Q: The target is a YkgJ family cysteine cluster protein from Helicobacter: MQDKVDSKKHTQESIIKKDGFDFAFNTGKCSECGGKCCYGESGYIFASIAEIERISAFLNIPFEDFCLRYIKKVGTRFSLIEKKCDDVEKGISCVFFDEKSLKCSIYEVRPKQCQTFPFWSMYKEDKNELVSRCIGVII

The starting antibody Fv, numbered sequentially along each chain, is: VH: QITLKESGPTLVKPTQTLTLTCTFSGFSLSDRYGRFSWIRQPPGKALEWLALIYSTDSKYNNPSLKSRLTVTKDTSKNQVVLTMTNMDPVDTATYYCARVFLFDSFAYWGQGTLVTVSS VL: DIQMTQSPSSLSTSVGDRVTITCRASQGMDFEFAWYQQKPGKAPKLLIYEENFYLSGVASRFSGSGSGTDFTFTISSLQPEDVATYFCQQSDSSVWTFGQGTKLEIK

A model of the two together, with the target as the first chain:
Amino acid sequence: MQDKVDSKKHTQESIIKKDGFDFAFNTGKCSECGGKCCYGESGYIFASIAEIERISAFLNIPFEDFCLRYIKKVGTRFSLIEKKCDDVEKGISCVFFDEKSLKCSIYEVRPKQCQTFPFWSMYKEDKNELVSRCIGVII
Amino acid sequence: QITLKESGPTLVKPTQTLTLTCTFSGFSLSDRYGRFSWIRQPPGKALEWLALIYSTDSKYNNPSLKSRLTVTKDTSKNQVVLTMTNMDPVDTATYYCARVFLFDSFAYWGQGTLVTVSS
Amino acid sequence: DIQMTQSPSSLSTSVGDRVTITCRASQGMDFEFAWYQQKPGKAPKLLIYEENFYLSGVASRFSGSGSGTDFTFTISSLQPEDVATYFCQQSDSSVWTFGQGTKLEIK
Repeated sequence: MQDKVDSKKHTQESIIKKDGFDFAFNTGKCSECGGKCCYGESGYIFASIAEIERISAFLNIPFEDFCLRYIKKVGTRFSLIEKKCDDVEKGISCVFFDEKSLKCSIYEVRPKQCQTFPFWSMYKEDKNELVSRCIGVII
Repeated sequence: QITLKESGPTLVKPTQTLTLTCTFSGFSLSDRYGRFSWIRQPPGKALEWLALIYSTDSKYNNPSLKSRLTVTKDTSKNQVVLTMTNMDPVDTATYYCARVFLFDSFAYWGQGTLVTVSS
Repeated sequence: DIQMTQSPSSLSTSVGDRVTITCRASQGMDFEFAWYQQKPGKAPKLLIYEENFYLSGVASRFSGSGSGTDFTFTISSLQPEDVATYFCQQSDSSVWTFGQGTKLEIK
């Protein structure tokens, strides 16, 4: 006796899906998560010039100053810099991971790479590690 | 559950200043980050993005209207306010507030309020 | 600014038919594109963003494709409740713009 109207009775429209993936993601869980996608092993967080402009505007830092402080060049691409976490067990984090709040300090303007998580091609076939890291994943 | 509701005058005379208020429920502007936008739609025409305000109070206005627009937040009332000066009949439109979602899309909209500009 | 030119401006077709709507950008885009449905007197509803991300509750018959300047929205089998106006949106530039809309009707 359920109809399509029942799917719109959810309290928040924060559950998203993507074609080709066999899981869904609740974006509302990021406020409870502890920021696990922002730390661990060293890596790159690539950002386009337009994304960097949005971040610098969000932080109210002039574009050139922002790039000097927070951006490194990796070949032809640009990445946010990283930092060592105070908690040794967390390892390396994005420079914008705030260890006090356990949240991304630029969450609302985070780069596309961070916005597409957890819908990365590496998780299409094997999502065991993903499920253990990300409480927002819905199997 | 997040909801947005626009309020303000429905009739404005040419040259007057329009003030519209977007009231939020289901979250607090004082406790959360978020980006909010004003968007308008003239009758039978395309949507036009007007302005954006960040949780940090940084603002971007559509350059075509930049000098006419002011967007502010009132966290004590849980509101975002649009002020638009020197109204003209071509500004007749339904005005929406919206919360910006992933990839700068808009998943959360108010119901809209029709503002008619005529003498 | 990136202008979005949407076609057709209106379309009348039958229940069960495949519907295709296109948006063309005035310059090439990397990412940040969305499709909306709007019914009379209502706010737009986000259907699909980026390639094929969608909110839970959006029907599987809706899909998007495209790259560069040409973007296509498809309804695989038109249903009566799909009567609406459909818009595209780009957010690749600092000024976000929308297509002028396609009014979809049933014969």

A: All structures and outcomes here are computed predictions, not measurements.

Q: What does heavy Arg35→Glu do in CDR-H1?

A: Predicted affinity decreases. Arginine hydrogen-bonds with target Glu108 through both backbone and side chain. Glutamate merely rests against it, and probably suffers from their shared negative charge.

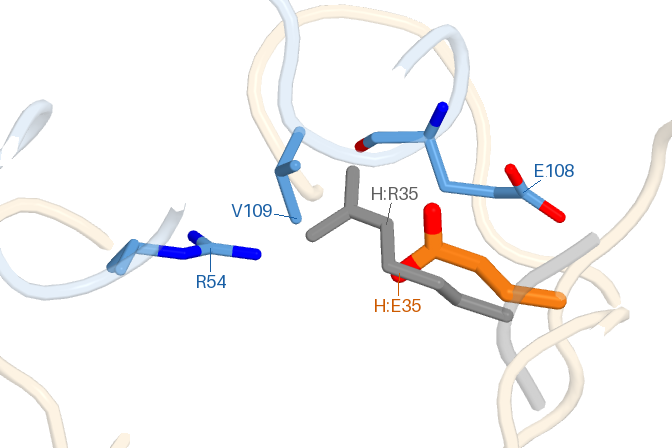
Heavy Arg35→Glu is shown with the old side chain gray, the new one orange, and target Arg54, Glu108 and Val109 blue. Throughout, dashed lines are the polar contacts of just the one model drawn; the text goes by what most predictions agree on, which may be fewer bonds.

Q: And heavy Ser55→Arg, in CDR-H2?

A: It scores below the starting design. Serine hydrogen-bonds to target Glu108, whereas the arginine variant cannot be placed reliably. Despite its complementary charge, arginine may be too large here.

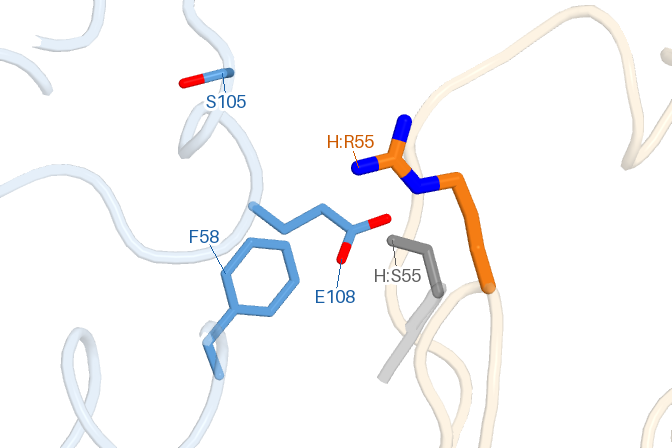
Heavy Ser55→Arg is shown with target Phe58, Ser105 and Glu108.

Q: How does heavy Leu102→Val fare in CDR-H3?

A: The modelled interface deteriorates sharply. Leucine lies against target Gln115, and the shorter valine may not reach it, though there is no trustworthy structure to confirm this.

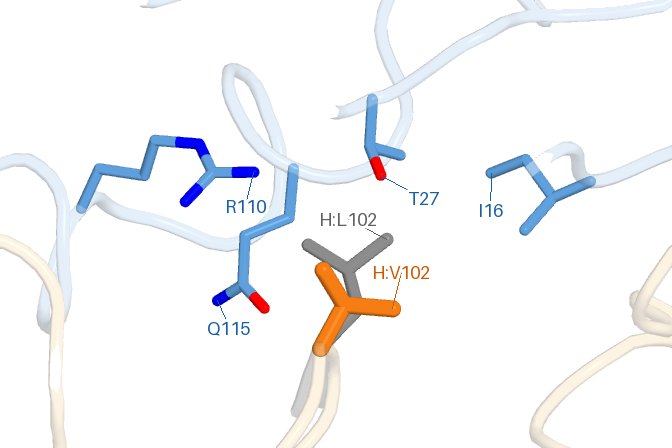
Heavy Leu102→Val appears with target Ile16, Thr27, Arg110 and Gln115.

Q: What about heavy Arg35→Thr?

A: Predicted affinity increases, making this the current lead. Threonine keeps the backbone hydrogen bond to target Glu108 and also bonds to it through its hydroxyl, suggesting that a small, neutral donor suits this spot. Heavy Ser58 gains a bond to the backbone of target Phe58, but that also appears with the disfavored glutamate.

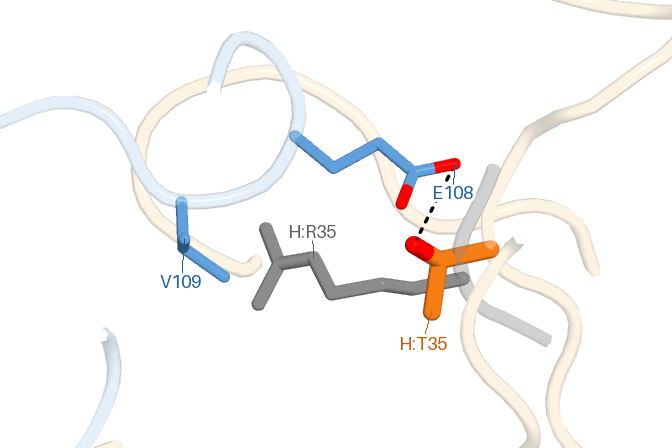
Heavy Arg35→Thr is drawn with target Glu108 and Val109.

Q: With heavy Thr35 in place, what comes of light Ser91→Asp in CDR-L3?

A: The prediction is essentially unchanged, so serine stays. Its backbone hydrogen bond to target Arg54 disappears, as do the contacts of heavy Tyr108 with target Glu13, at no evident cost.

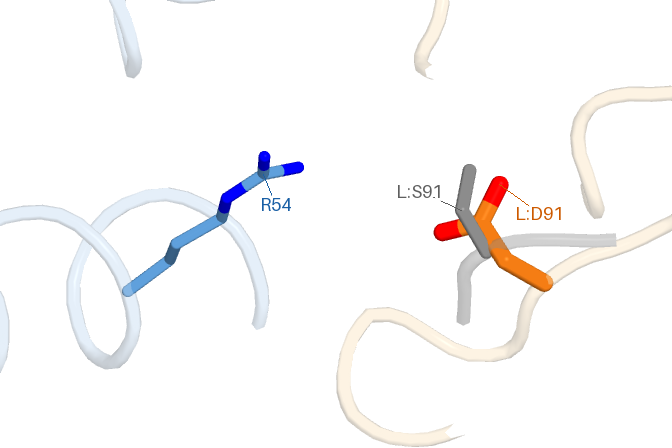
Light Ser91→Asp is shown with target Arg54.

Q: And heavy Ser58→Asn, in CDR-H2?

A: It scores level with the current lead and is set aside. Either polar side chain can hydrogen-bond to the backbone of target Phe58.

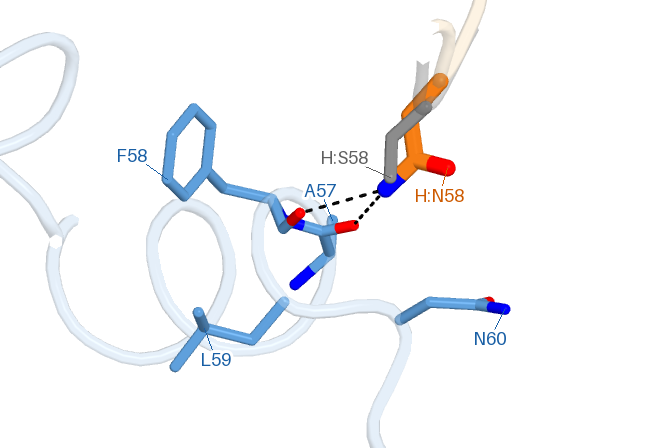
Heavy Ser58→Asn appears with target Ala57, Phe58, Leu59 and Asn60.

Q: What happens with heavy Leu29→Lys in CDR-H1?

A: Predicted affinity holds steady, and leucine remains. Neither residue touches the target consistently, which probably explains the indifference.

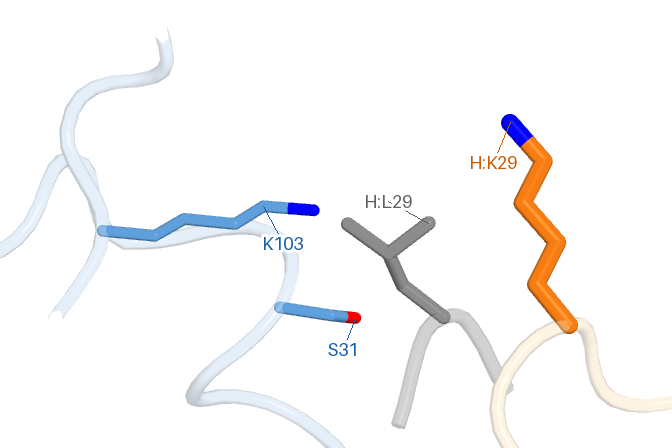
Heavy Leu29→Lys is drawn with target Ser31 and Lys103.

Q: Light Asp30→Arg reverses a charge in CDR-L1. What follows?

A: The calculation has no clear preference, so the current lead stands. Aspartate only grazes target Lys112, and arginine finds no lasting partner, although the antibody shifts on the target.

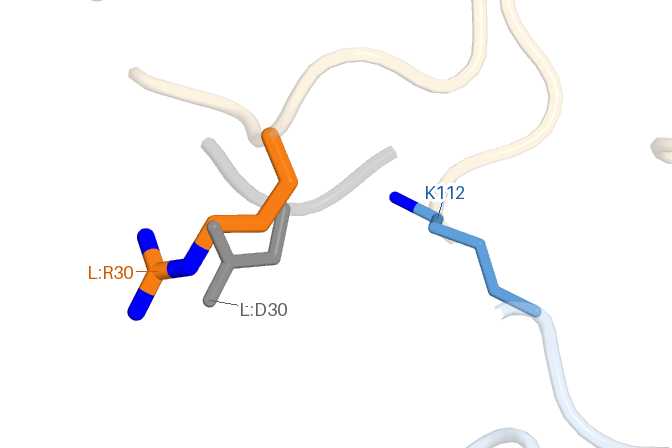
Light Asp30→Arg is shown with target Lys112, the old binder superimposed on the new pose.

Q: How about heavy Tyr33→Asp, in CDR-H1?

A: This mutation is predicted to stabilize the complex and joins the current lead. Tyrosine only brushes target Glu108 at this stage, and aspartate makes no persistent contact, so local contacts do not explain the gain. Light Glu32 acquires a salt bridge to target Lys112, which may point to an indirect effect.

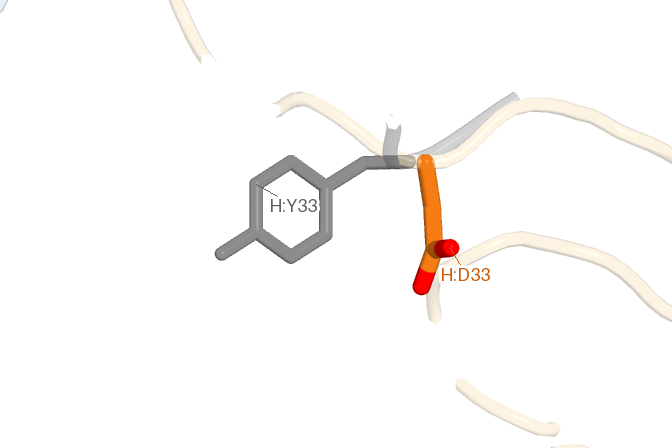
Heavy Tyr33→Asp is shown with no target residue near enough to draw.

Q: The next round pairs heavy Tyr54→Ile with heavy Tyr108→His. What is the result?

A: Predicted affinity decreases steeply. In CDR-H2, heavy Tyr54 sits against target Phe58 and Val109. In CDR-H3, heavy Tyr108 leans on target Glu13 and hydrogen-bonds to its backbone and to target Ser14. Smaller side chains may forfeit these contacts, but the variant has no dependable binding geometry, and neither mutation can be blamed alone.

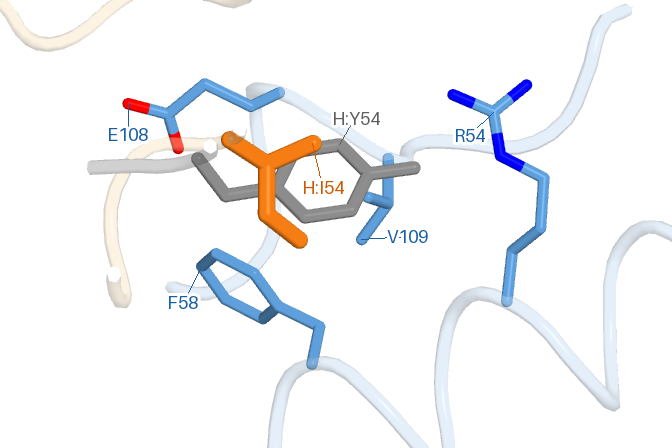
Heavy Tyr54→Ile appears with target Arg54, Phe58, Glu108 and Val109.

Q: And heavy Ser58→Asp together with light Tyr54→Arg?

A: The pair is strongly disfavored by the calculation. Heavy Ser58 hydrogen-bonds to the backbone of target Ala57 and Phe58. Light Tyr54, in CDR-L2, pairs backbones with target Lys17 and lies along Lys17 and Lys18. Aspartate's side chain cannot donate a hydrogen bond, and arginine brings positive charge toward the lysines. Either could be responsible, and the new arrangement is too uncertain to inspect.

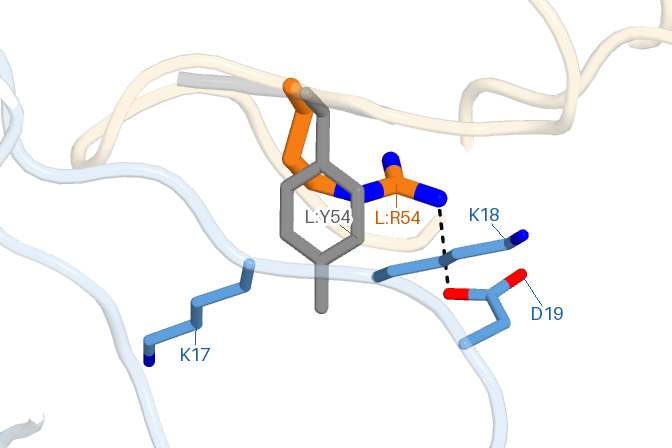
Light Tyr54→Arg is drawn with target Lys17, Lys18 and Asp19.

Q: What does light Ser91→His do?

A: It scores about the same as the current lead and is not kept. Serine has no stable target contact by now, and histidine only skims target Arg54. An unfavorable approach between light Glu32 and target Glu51 disappears without clear benefit.

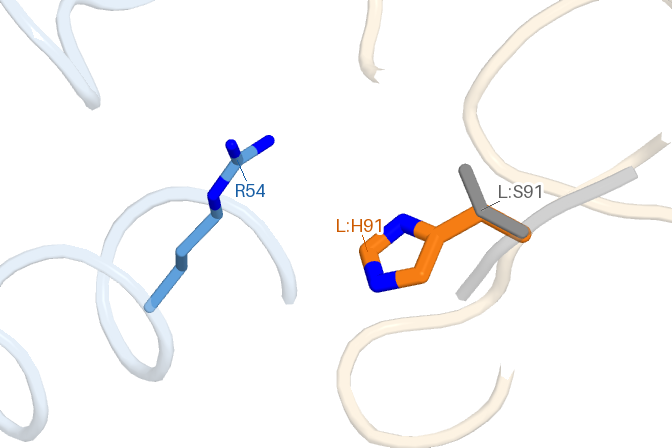
Light Ser91→His is shown with target Arg54.

Q: What about heavy Tyr54→Phe with light Asn52→Asp?

A: Together they are predicted to destabilize the complex. Phenylalanine retains the packing against target Phe58 and Val109 and adds Ala57. In CDR-L2, aspartate trades backbone pairing with target Asp19 for a salt bridge to target Lys18. Despite some new packing elsewhere, light Glu51 loses its backbone bond to that lysine, and light Glu32 its bridge to target Lys112. Disturbed light-chain contacts are a plausible cause, but the mutations are not tested separately.

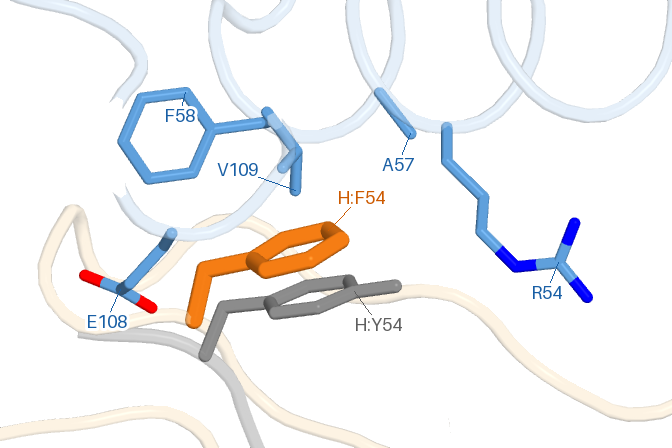
Heavy Tyr54→Phe appears with target Arg54, Ala57, Phe58, Glu108 and Val109.

Q: How does heavy Thr56→Asn fare in CDR-H2?

A: Predicted affinity hardly moves, so the current lead stays. Like threonine, asparagine nestles against target Phe58 and hydrogen-bonds to its backbone.

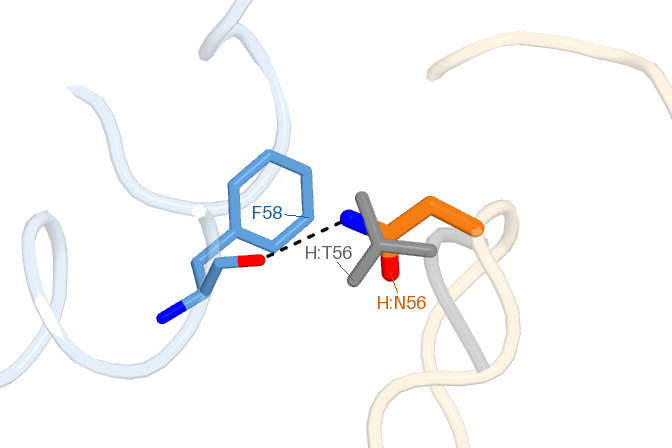
Heavy Thr56→Asn is drawn with target Phe58.

Q: And heavy Thr56→Asn combined with light Ser94→Asn?

A: The modelled interface improves, and both mutations enter the current lead. Heavy Asn56 preserves the contacts with target Phe58. In CDR-L3, light Asn94 hydrogen-bonds to target Arg54, where the shorter serine has no regular partner. Since the heavy mutation alone is neutral, the light one likely supplies the gain, though it may depend on the pairing.

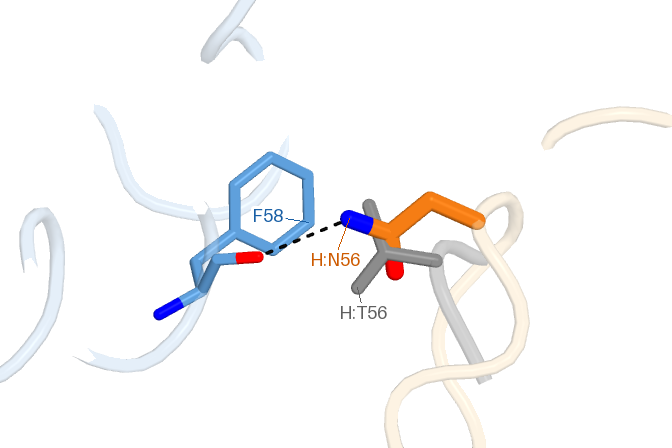
Heavy Thr56→Asn is shown for this round with target Phe58.

Q: What comes of heavy Ser55→Asp?

A: It scores below the current lead. Serine hydrogen-bonds to target Glu108 through both backbone and hydroxyl, while aspartate makes only glancing contact, probably because the carboxylates repel. Together with the arginine result, this suggests a need for a small, neutral donor.

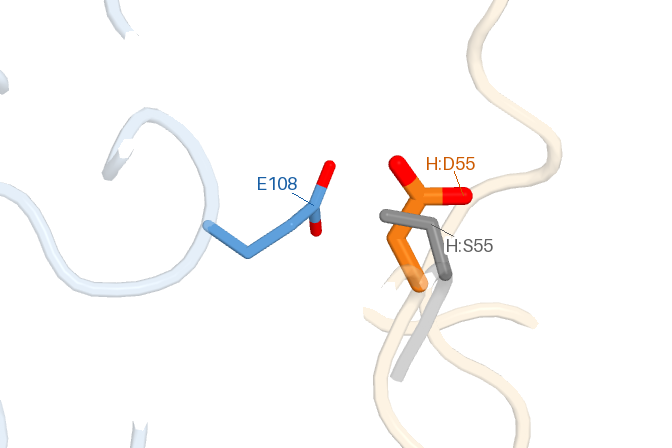
Heavy Ser55→Asp appears with target Glu108.

Q: And heavy Phe103→Val, in CDR-H3?

A: Predicted affinity decreases. Phenylalanine spreads over target Lys112, Gln115 and Thr116, and its backbone bonds to Gln115. Valine touches target Val109 and Gln115 without that bond, and the antibody shifts. New contacts form elsewhere, but others break, including that of heavy Leu102 with target Gln115. The broad ring seems to help seat the loop.

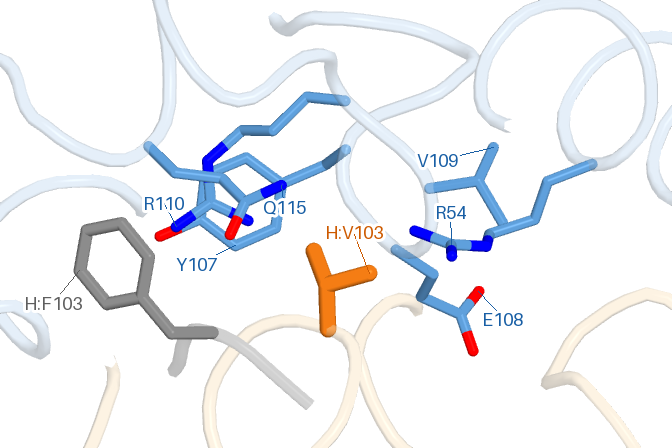
Heavy Phe103→Val is shown with target Arg54, Tyr107, Glu108, Val109, Arg110 and Gln115, the old binder superimposed on the new pose.

Q: Which design is best overall?

A: It carries heavy Tyr33→Asp, Arg35→Thr and Thr56→Asn with light Ser94→Asn, and scores far above the start, with a confidently predicted interface.

Its sequence is: VH: QITLKESGPTLVKPTQTLTLTCTFSGFSLSDRDGTFSWIRQPPGKALEWLALIYSNDSKYNNPSLKSRLTVTKDTSKNQVVLTMTNMDPVDTATYYCARVFLFDSFAYWGQGTLVTVSS VL: DIQMTQSPSSLSTSVGDRVTITCRASQGMDFEFAWYQQKPGKAPKLLIYEENFYLSGVASRFSGSGSGTDFTFTISSLQPEDVATYFCQQSDSNVWTFGQGTKLEIK

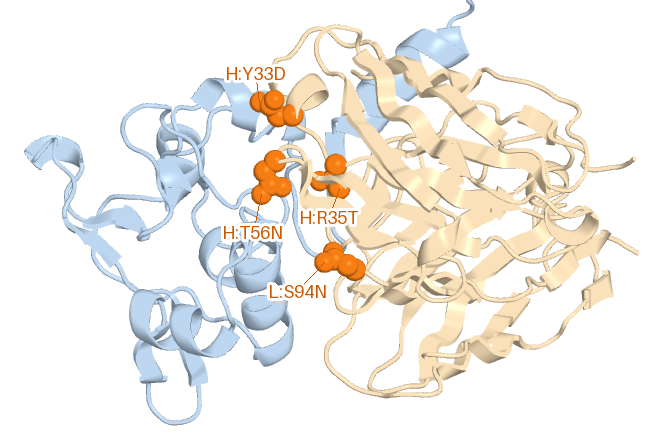
The whole final complex shows the target in pale blue, the binder in pale orange, and side chains that differ from the start as orange spheres.

Q: What does this target want from a binder?

A: The predictions favor small hydroxyl side chains at heavy 35 and 55, facing target Glu108, and neutral hydrogen-bond donors at heavy 56 and 58, facing the backbone of target Phe58. They favor leucine at heavy 102 and phenylalanine at heavy 103, packed around target Gln115. Aspartate is preferred to tyrosine at heavy 33, for unclear reasons.

The best model meets target Arg54 with a salt bridge from heavy Asp104 and a hydrogen bond from light Asn94. Light Asn52, Tyr54 and Ser56 pair backbones with the target from Ile15 to Asp19, while the ring of light Phe53 rests on target Lys18, Thr116 and Phe119. Keeping light Asn52 and the tyrosines at heavy 54, heavy 108 and light 54 looks prudent, although they are only changed in paired mutations.

The calculation disfavors acidic residues at heavy 35 or 55, arginine at heavy 55, and shrinking heavy 102 or 103 to valine. The mutations tried at heavy 29, light 30 and light 91, which have little target contact, bring no clear predicted gain.